A nanobody against a bacterial sensory transduction regulator

The surface this nanobody covers combines a helix, the edge of a neighboring strand and a short loop, with greasy side chains in the middle and acidic ones around the rim. It belongs to a bacterial sensory transduction regulator family protein from Actinomycetes, and the sequence here may be just one domain. Every structure and binding verdict below comes from computer prediction, with nothing measured.

The target sequence is: MRVEAFVCRKPDENHEGVYRFLLNRNRRLYGVAYTLDNVGDIYLVGRMSLASVDAEEIDRVLGQVLEAVDSDFNTLLELGFRSSIQKSGNGGCRAVNR

The starting nanobody is: EVQLVESGGGLVQAGGSLRLSCAASGSSGIPELMGWYRQAPGKQRVVVASIQVNGSPNYSNSVKGRFTISRDNAKNTVYLQMNSLKPEDTAVYYCWLISNSTPLYWGQGTQVTVSS

Here is the predicted structure of the unmutated complex.
């Protein structure tokens, strides 16, 4: 079973800086990774086996996704949406459920 | 897009009971997995319970025997019956769903406060 969480739309700028950050964050995730979809939007993706799923496996996947979104959101805004933040104050990046 | 709305939270004395509900609205079919997590002030999020589409539940050790998770697939609604509540159960409770056909969604949370 694949778990996908939307993090942020395609960055406006500094794509090299954003993608370097995401790749570095992936080194500290276990069975979950930052990815891009076919239009460049940023997701966190993980997998679970429904046949053996328990609270520990759900915590591993959901806990990492939720912690990463909370921890990394402002960094993503600063790296990839700097110009939009200066104009609008929001940057055009919306965290799901925030 | 899917929206999750929790209800049933509140203030209760230790030993009391609450029943949380979470209704999923929007497109998508029946999620493969639904459940709850909670977060107390200054603590990490922890999963409380989950339930598969076939009704198979799973619980964290801290709530086994006290909490019961159930789901109504016709309404895409998940429930958490919380009995024998303790002050340690005080937290914001969030529902979530996981599906192969949609992104992960979670609700806005409902506060549960257990006083001694």
């Amino acid at each position: 079973m694949r778990v996908e969480a939307f993090v942020c739309r395609k960055p406006d700028e500094n794509h090299e800086g954003v993608y370097r950050f995401l790749l570095n964050r992936n080194r500290r995730l276990y069975g979950v990774a930052y990815t891009l979809d076919n239009v460049g939007d940023i997701y966190l993706v993980g997998r679970m086996s429904l046949a053996s799923v328990d609270a520990e496996e759900i915590d591993r996947v959901l806990g990492q996704v939720l912690e990463a979104v909370d921890s990394d959101f402002n960094t993503l805004l600063e790296l990839g949406f700097r110009s939009s933040i200066q104009k609008s104050g929001n940057g055009g990046c919306r965290a799901v459920n925030r | 897009e899917v929206q999750l709305v929790e209800s049933g939270g509140g203030l209760v004395q230790a030993g009391g009971s609450l029943r949380l509900s979470c209704a999923a609205s929007g497109s998508s079919g029946i999620p493969e997995l639904m459940g709850w997590y909670r977060q107390a002030p200054g603590k990490q999020r922890v999963v409380v319970a989950s339930i598969q589409v076939n009704g198979s539940p799973n619980y964290s050790n801290s709530v086994k025997g006290r909490f019961t998770i159930s789901r109504d697939n016709a309404k895409n609604t998940v429930y958490l019956q919380m009995n024998s509540l303790k002050p340690e159960d005080t937290a914001v409770y969030y529902c979530w769903l996981i599906s192969n056909s949609t992104p992960l969604y979670w609700g806005q949370g409902t506060q549960v406060t257990v006083s001694s």

Residues are numbered sequentially along each chain, without an antibody numbering scheme. At the start, the binder's framework lies along the target helix, with Y37, R45 and W106 against target L66 and V47 against target I58 and D59. CDR1 and CDR2 reach the loop around target L50, while CDR3 runs beside the strand that begins at target M1. Each variant is made from, and compared with, the working design, meaning the best one so far.

What happens with W96I, in the binder's CDR3? Predicted affinity decreases sharply. The tryptophan rests on I58 and L62 of the target helix, and with isoleucine there the nanobody can no longer be placed reliably. A broad ring probably covers these hydrophobic residues in a way that a short, branched side chain cannot.

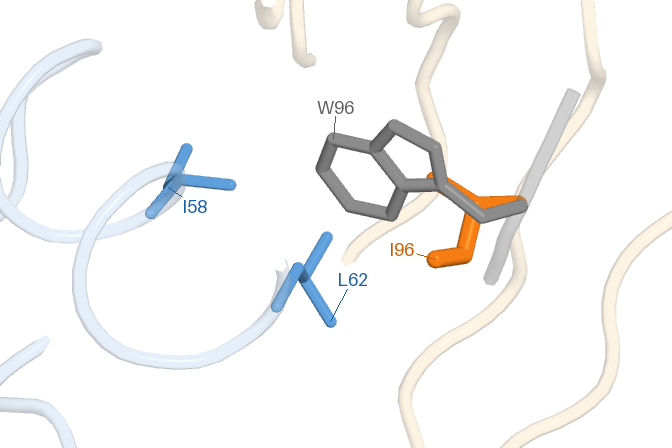
W96I beside target I58 and L62, with the old side chain in gray, the new one in orange and target residues in blue. Dashes in these pictures mark polar contacts in a single prediction; the discussion ignores those that don't recur across predictions.

How does W96I fare together with N58R in CDR2? This variant is a far poorer predicted binder, again with an uncertain position on the target. Binder N58 originally touches target D54 and hydrogen bonds to the backbone of A55. An arginine near an aspartate sounds attractive, but W96I does comparable damage alone, so we learn little about the arginine itself.

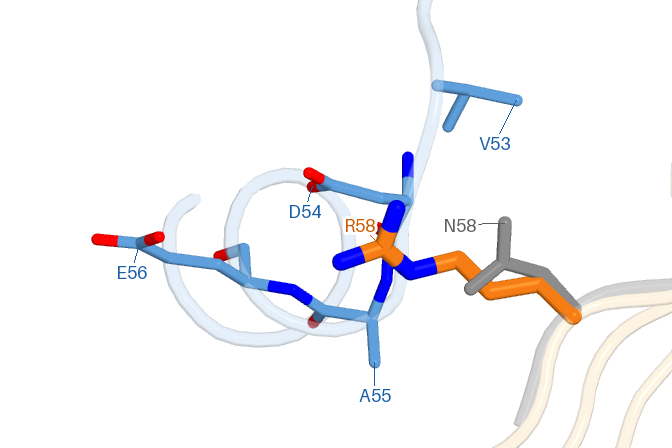
N58R, laid onto the earlier design's pose, near target V53, D54, A55 and E56.

What about N58I in CDR2 with T102G in CDR3? Predicted affinity increases, and the pair enters the working design. The isoleucine gives up the asparagine's hydrogen bond but lies against target V53, D54, A55 and I58, a largely nonpolar patch at the start of the helix. Binder T102 has no lasting contact, whereas G102 forms a backbone hydrogen bond with the backbone of target E4, perhaps because glycine lets the loop bend more freely. Binder L33 loosens its hold on target I58. Either replacement, or both, could account for the gain.

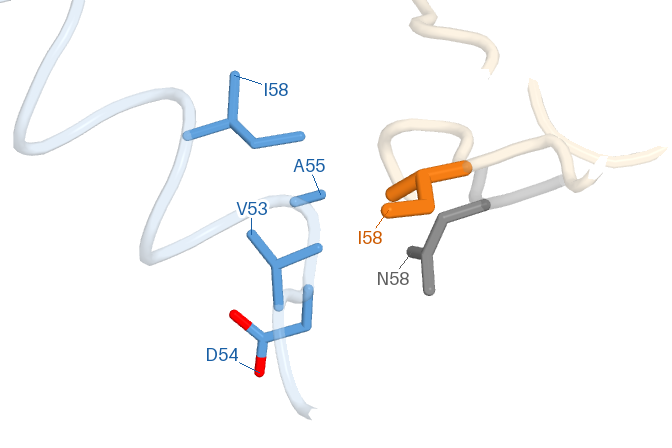
N58I with target V53, D54, A55 and I58.

Does I98Y suit CDR3? The result is a much poorer predicted binder, with no dependable binding geometry. Binder I98 sits against M1 and V3 on the target strand. Tyrosine is longer and carries a polar hydroxyl, so it may be a bad fit for a spot where a compact hydrocarbon nestles.

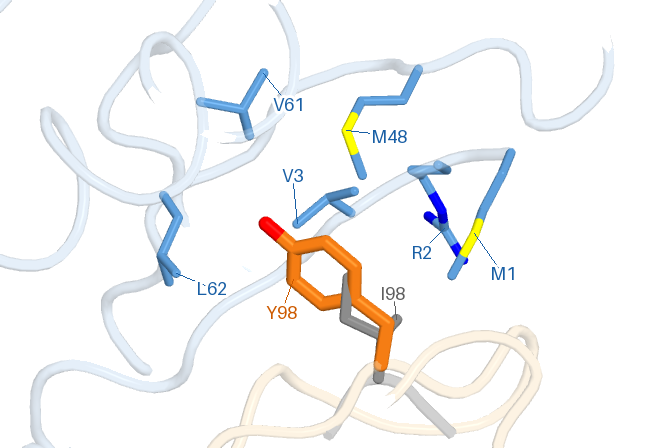
I98Y among target M1, R2, V3, M48, V61 and L62.

What comes of combining S50R in CDR2 with L104Y in CDR3? Predicted affinity decreases steeply, and the complex cannot be modelled with confidence. Binder S50 only grazes target I58. Binder L104 does much more, touching target V3, A5 and L62 while its backbone hydrogen bonds to that of E4. Both new side chains are bulkier and could crowd the interface, but their effects cannot be separated here.

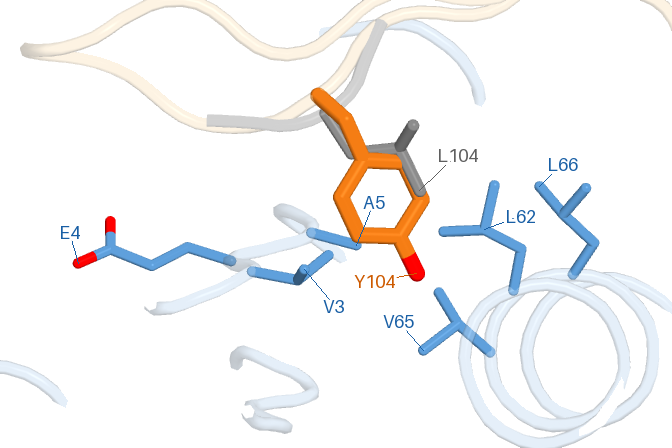
L104Y, laid onto the earlier design's pose, with target V3, E4, A5, L62, V65 and L66.

And S101L with L104K, both in CDR3? This too is a far poorer predicted binder, without a trustworthy placement. Binder S101 merely brushes target R2 and E4, while lysine at 104 would bring a charge into the greasy site the leucine fills. That makes the lysine the likelier cause, although it is not tested alone.

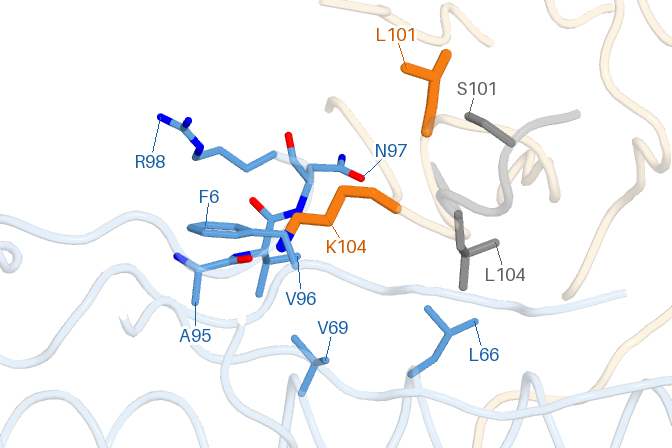
L104K and S101L, laid onto the earlier design's pose, with target F6, L66, V69, A95, V96, N97 and R98.

How do S101P and Y105W play out in the same loop? Predicted affinity decreases. The proline loses the serine's faint contact with target R2 and E4. Binder Y105 leans on target R98, whereas the tryptophan only skims N97, and binder L104 picks up target V65. Losing the contact between ring and arginine may matter, as may a loop stiffened by proline.

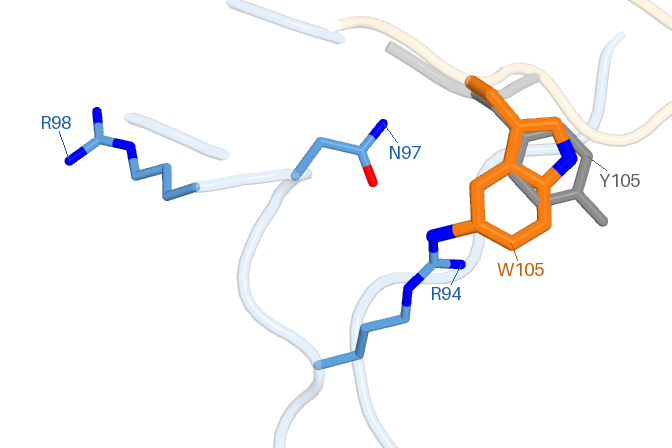
Y105W near target R94, N97 and R98.

What if S50R in CDR2 is paired with S99N in CDR3? The variant is a much poorer predicted binder and has no well-defined position. Both serines make only glancing contact, S50 with target I58 and S99 with target M1. Suspicion falls on the arginine, which has now appeared with two different partners and a large loss each time, though the asparagine is not cleared.

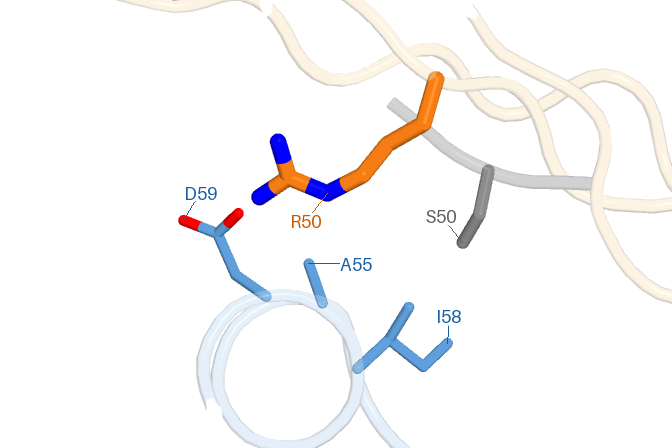
S50R with target A55, I58 and D59.

What do S50K in CDR2 and Y105F in CDR3 do together? Predicted affinity decreases greatly, and the new contacts cannot be read reliably. Phenylalanine keeps the ring that meets target R98 and drops only a hydroxyl. The lysine is the more drastic change, putting a long, charged side chain next to the hydrophobic target I58.

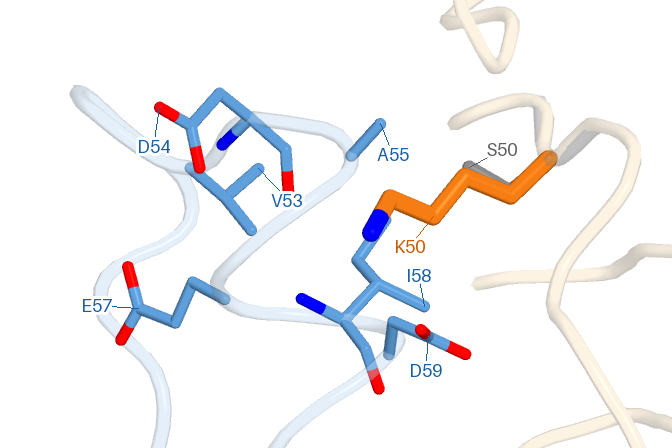
S50K, laid onto the earlier design's pose, with target V53, D54, A55, E57, I58 and D59.

What does S50K do by itself? It makes a far poorer predicted binder, again with no credible placement, so Y105F is not needed to explain the previous loss. The serine's light touch on target I58 might suggest spare room. More likely it marks a tight gap, where a lysine can neither fit nor keep its charge in water.

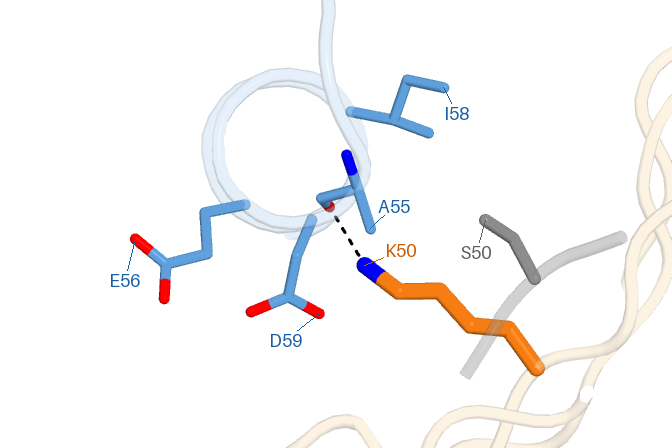
S50K with target A55, E56, I58 and D59.

How does W96V in CDR3 compare? Predicted affinity decreases. Where the tryptophan covers target I58 and L62, valine scarcely reaches L62. Binder Y37 leaves target L66 for those two residues and hydrogen bonds to the backbone of I58, as though filling the vacancy. Meanwhile, binder R45 loses its salt bridge to target D70, and G102 its bond to E4. The large ring seems to hold the wider interface in register, though the contacts do not explain why valine costs less than isoleucine does in the starting design.

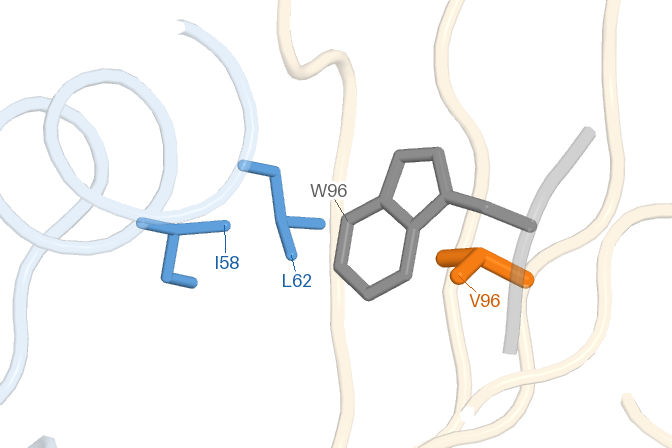
W96V beside target I58 and L62.

What is the effect of L33K in CDR1? The variant is a much poorer predicted binder, and its position on the target becomes uncertain. Binder L33 has only slight contact with target M48 and I58, but both are nonpolar. A lysine there probably has to shed water with no opposite charge to compensate.

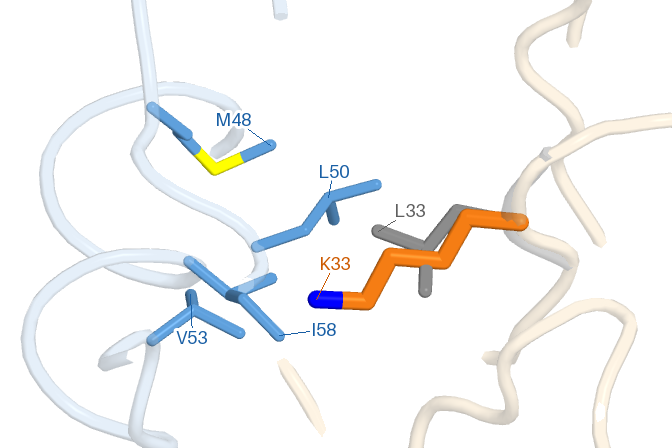
L33K, laid onto the earlier design's pose, with target M48, L50, V53 and I58.

What about Q52K, in CDR2? Predicted affinity increases, and the lysine is carried into the working design. Like the glutamine, it rests against target L50 and hydrogen bonds to its backbone. Elsewhere, binder L33 regains target I58 and V47 reaches L62, while W106 loses N97. A charged amine is a good partner for a backbone carbonyl, and the nanobody may sit more snugly on the helix, but the unchanged local contacts leave the cause open.

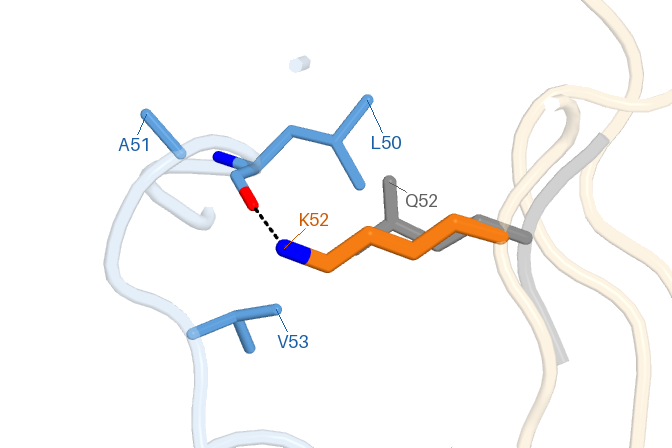
Q52K with target L50, A51 and V53.

How does S50H fare in CDR2? Predicted affinity decreases sharply, even though histidine makes fuller contact than serine, meeting target D54 and I58. Binder L33 moves from target I58 to L50, V47 loses L62, and the binder's I58 loses target V53. Binder L104 gains target A5 and W106 regains N97, evidently without making up the difference. The ring appears to wedge its neighbors off the helix, so bulk is a plausible problem shared by histidine, lysine and arginine here.

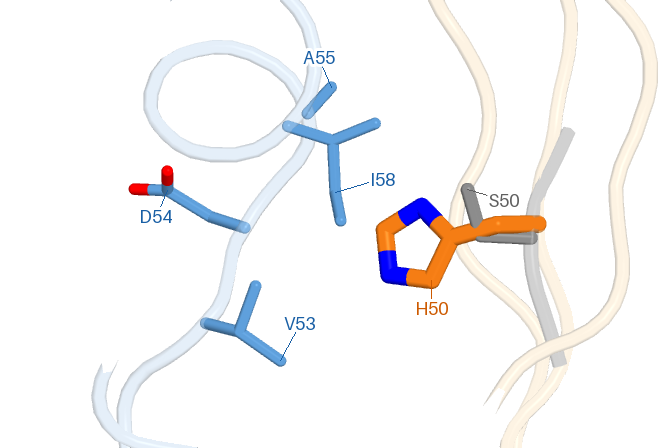
S50H with target V53, D54, A55 and I58.

Does S101T in CDR3 make a difference? Predicted affinity is essentially unchanged, and the working design keeps its serine. The serine brushes target R2 and E4, and the threonine just E4. An extra methyl group probably has little to act on at this edge of the interface.

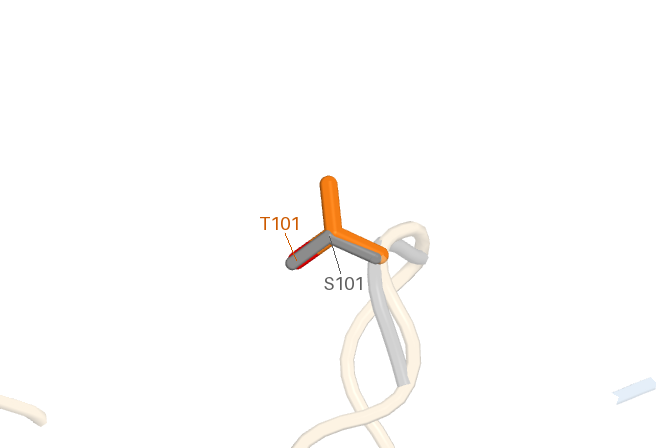
S101T, with no target residue close enough to be drawn.

What does P103M bring to CDR3? This variant is a better predicted binder and becomes the working design. Proline hardly reaches target E4, while methionine lies against both E4 and Y43. Next door, binder L104 trades target V3 for A5. The long, flexible side chain seems to extend the interface over the target's strands, where a sulfur-containing group is a natural match for an aromatic ring.

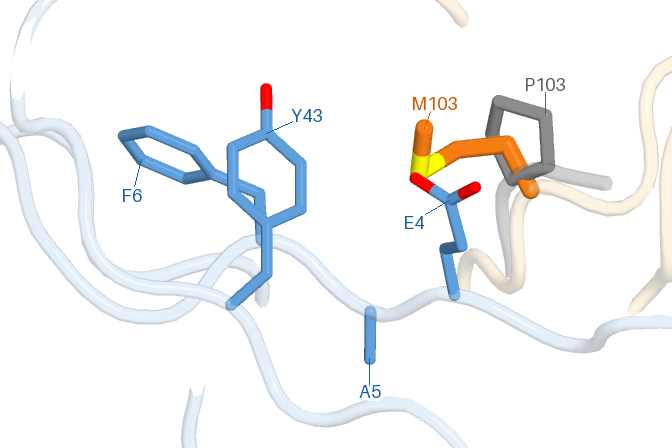
P103M with target E4, A5, F6 and Y43.

That variant is the best overall, carrying Q52K, N58I, T102G and P103M. It is a far better predicted binder than the starting nanobody, and its interface is modelled with confidence.

The final sequence is: EVQLVESGGGLVQAGGSLRLSCAASGSSGIPELMGWYRQAPGKQRVVVASIKVNGSPIYSNSVKGRFTISRDNAKNTVYLQMNSLKPEDTAVYYCWLISNSGMLYWGQGTQVTVSS

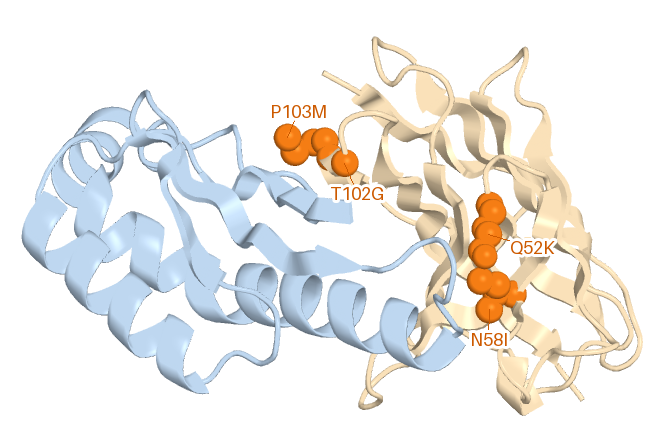
The whole final complex, with the target in pale blue, the binder in pale orange and side chains that differ from the start as orange spheres.

For this target, the predictions favor close hydrophobic cover of the helix and the adjacent strand. On the binder, that means a large aromatic at 96 over target I58 and L62, a compact aliphatic at 98 against M1 and V3, and leucines at 33 and 104, though 104 is only varied alongside other changes. Binder V47, Y37 and W106, never replaced, cover more of the helix, and R45 forms salt bridges with target E67 and D70.

Around that core, the predictions favor lysine at binder position 52 for the backbone of target L50, and methionine at 103 for E4 and Y43. They also favor isoleucine at 58 together with glycine at 102, whose backbone joins that of L104 in bonding to target E4. They argue against shrinking 96, putting tyrosine at 98 or bringing a charge to 33. Position 50 is best left small, since every variant that enlarges it is a far poorer predicted binder.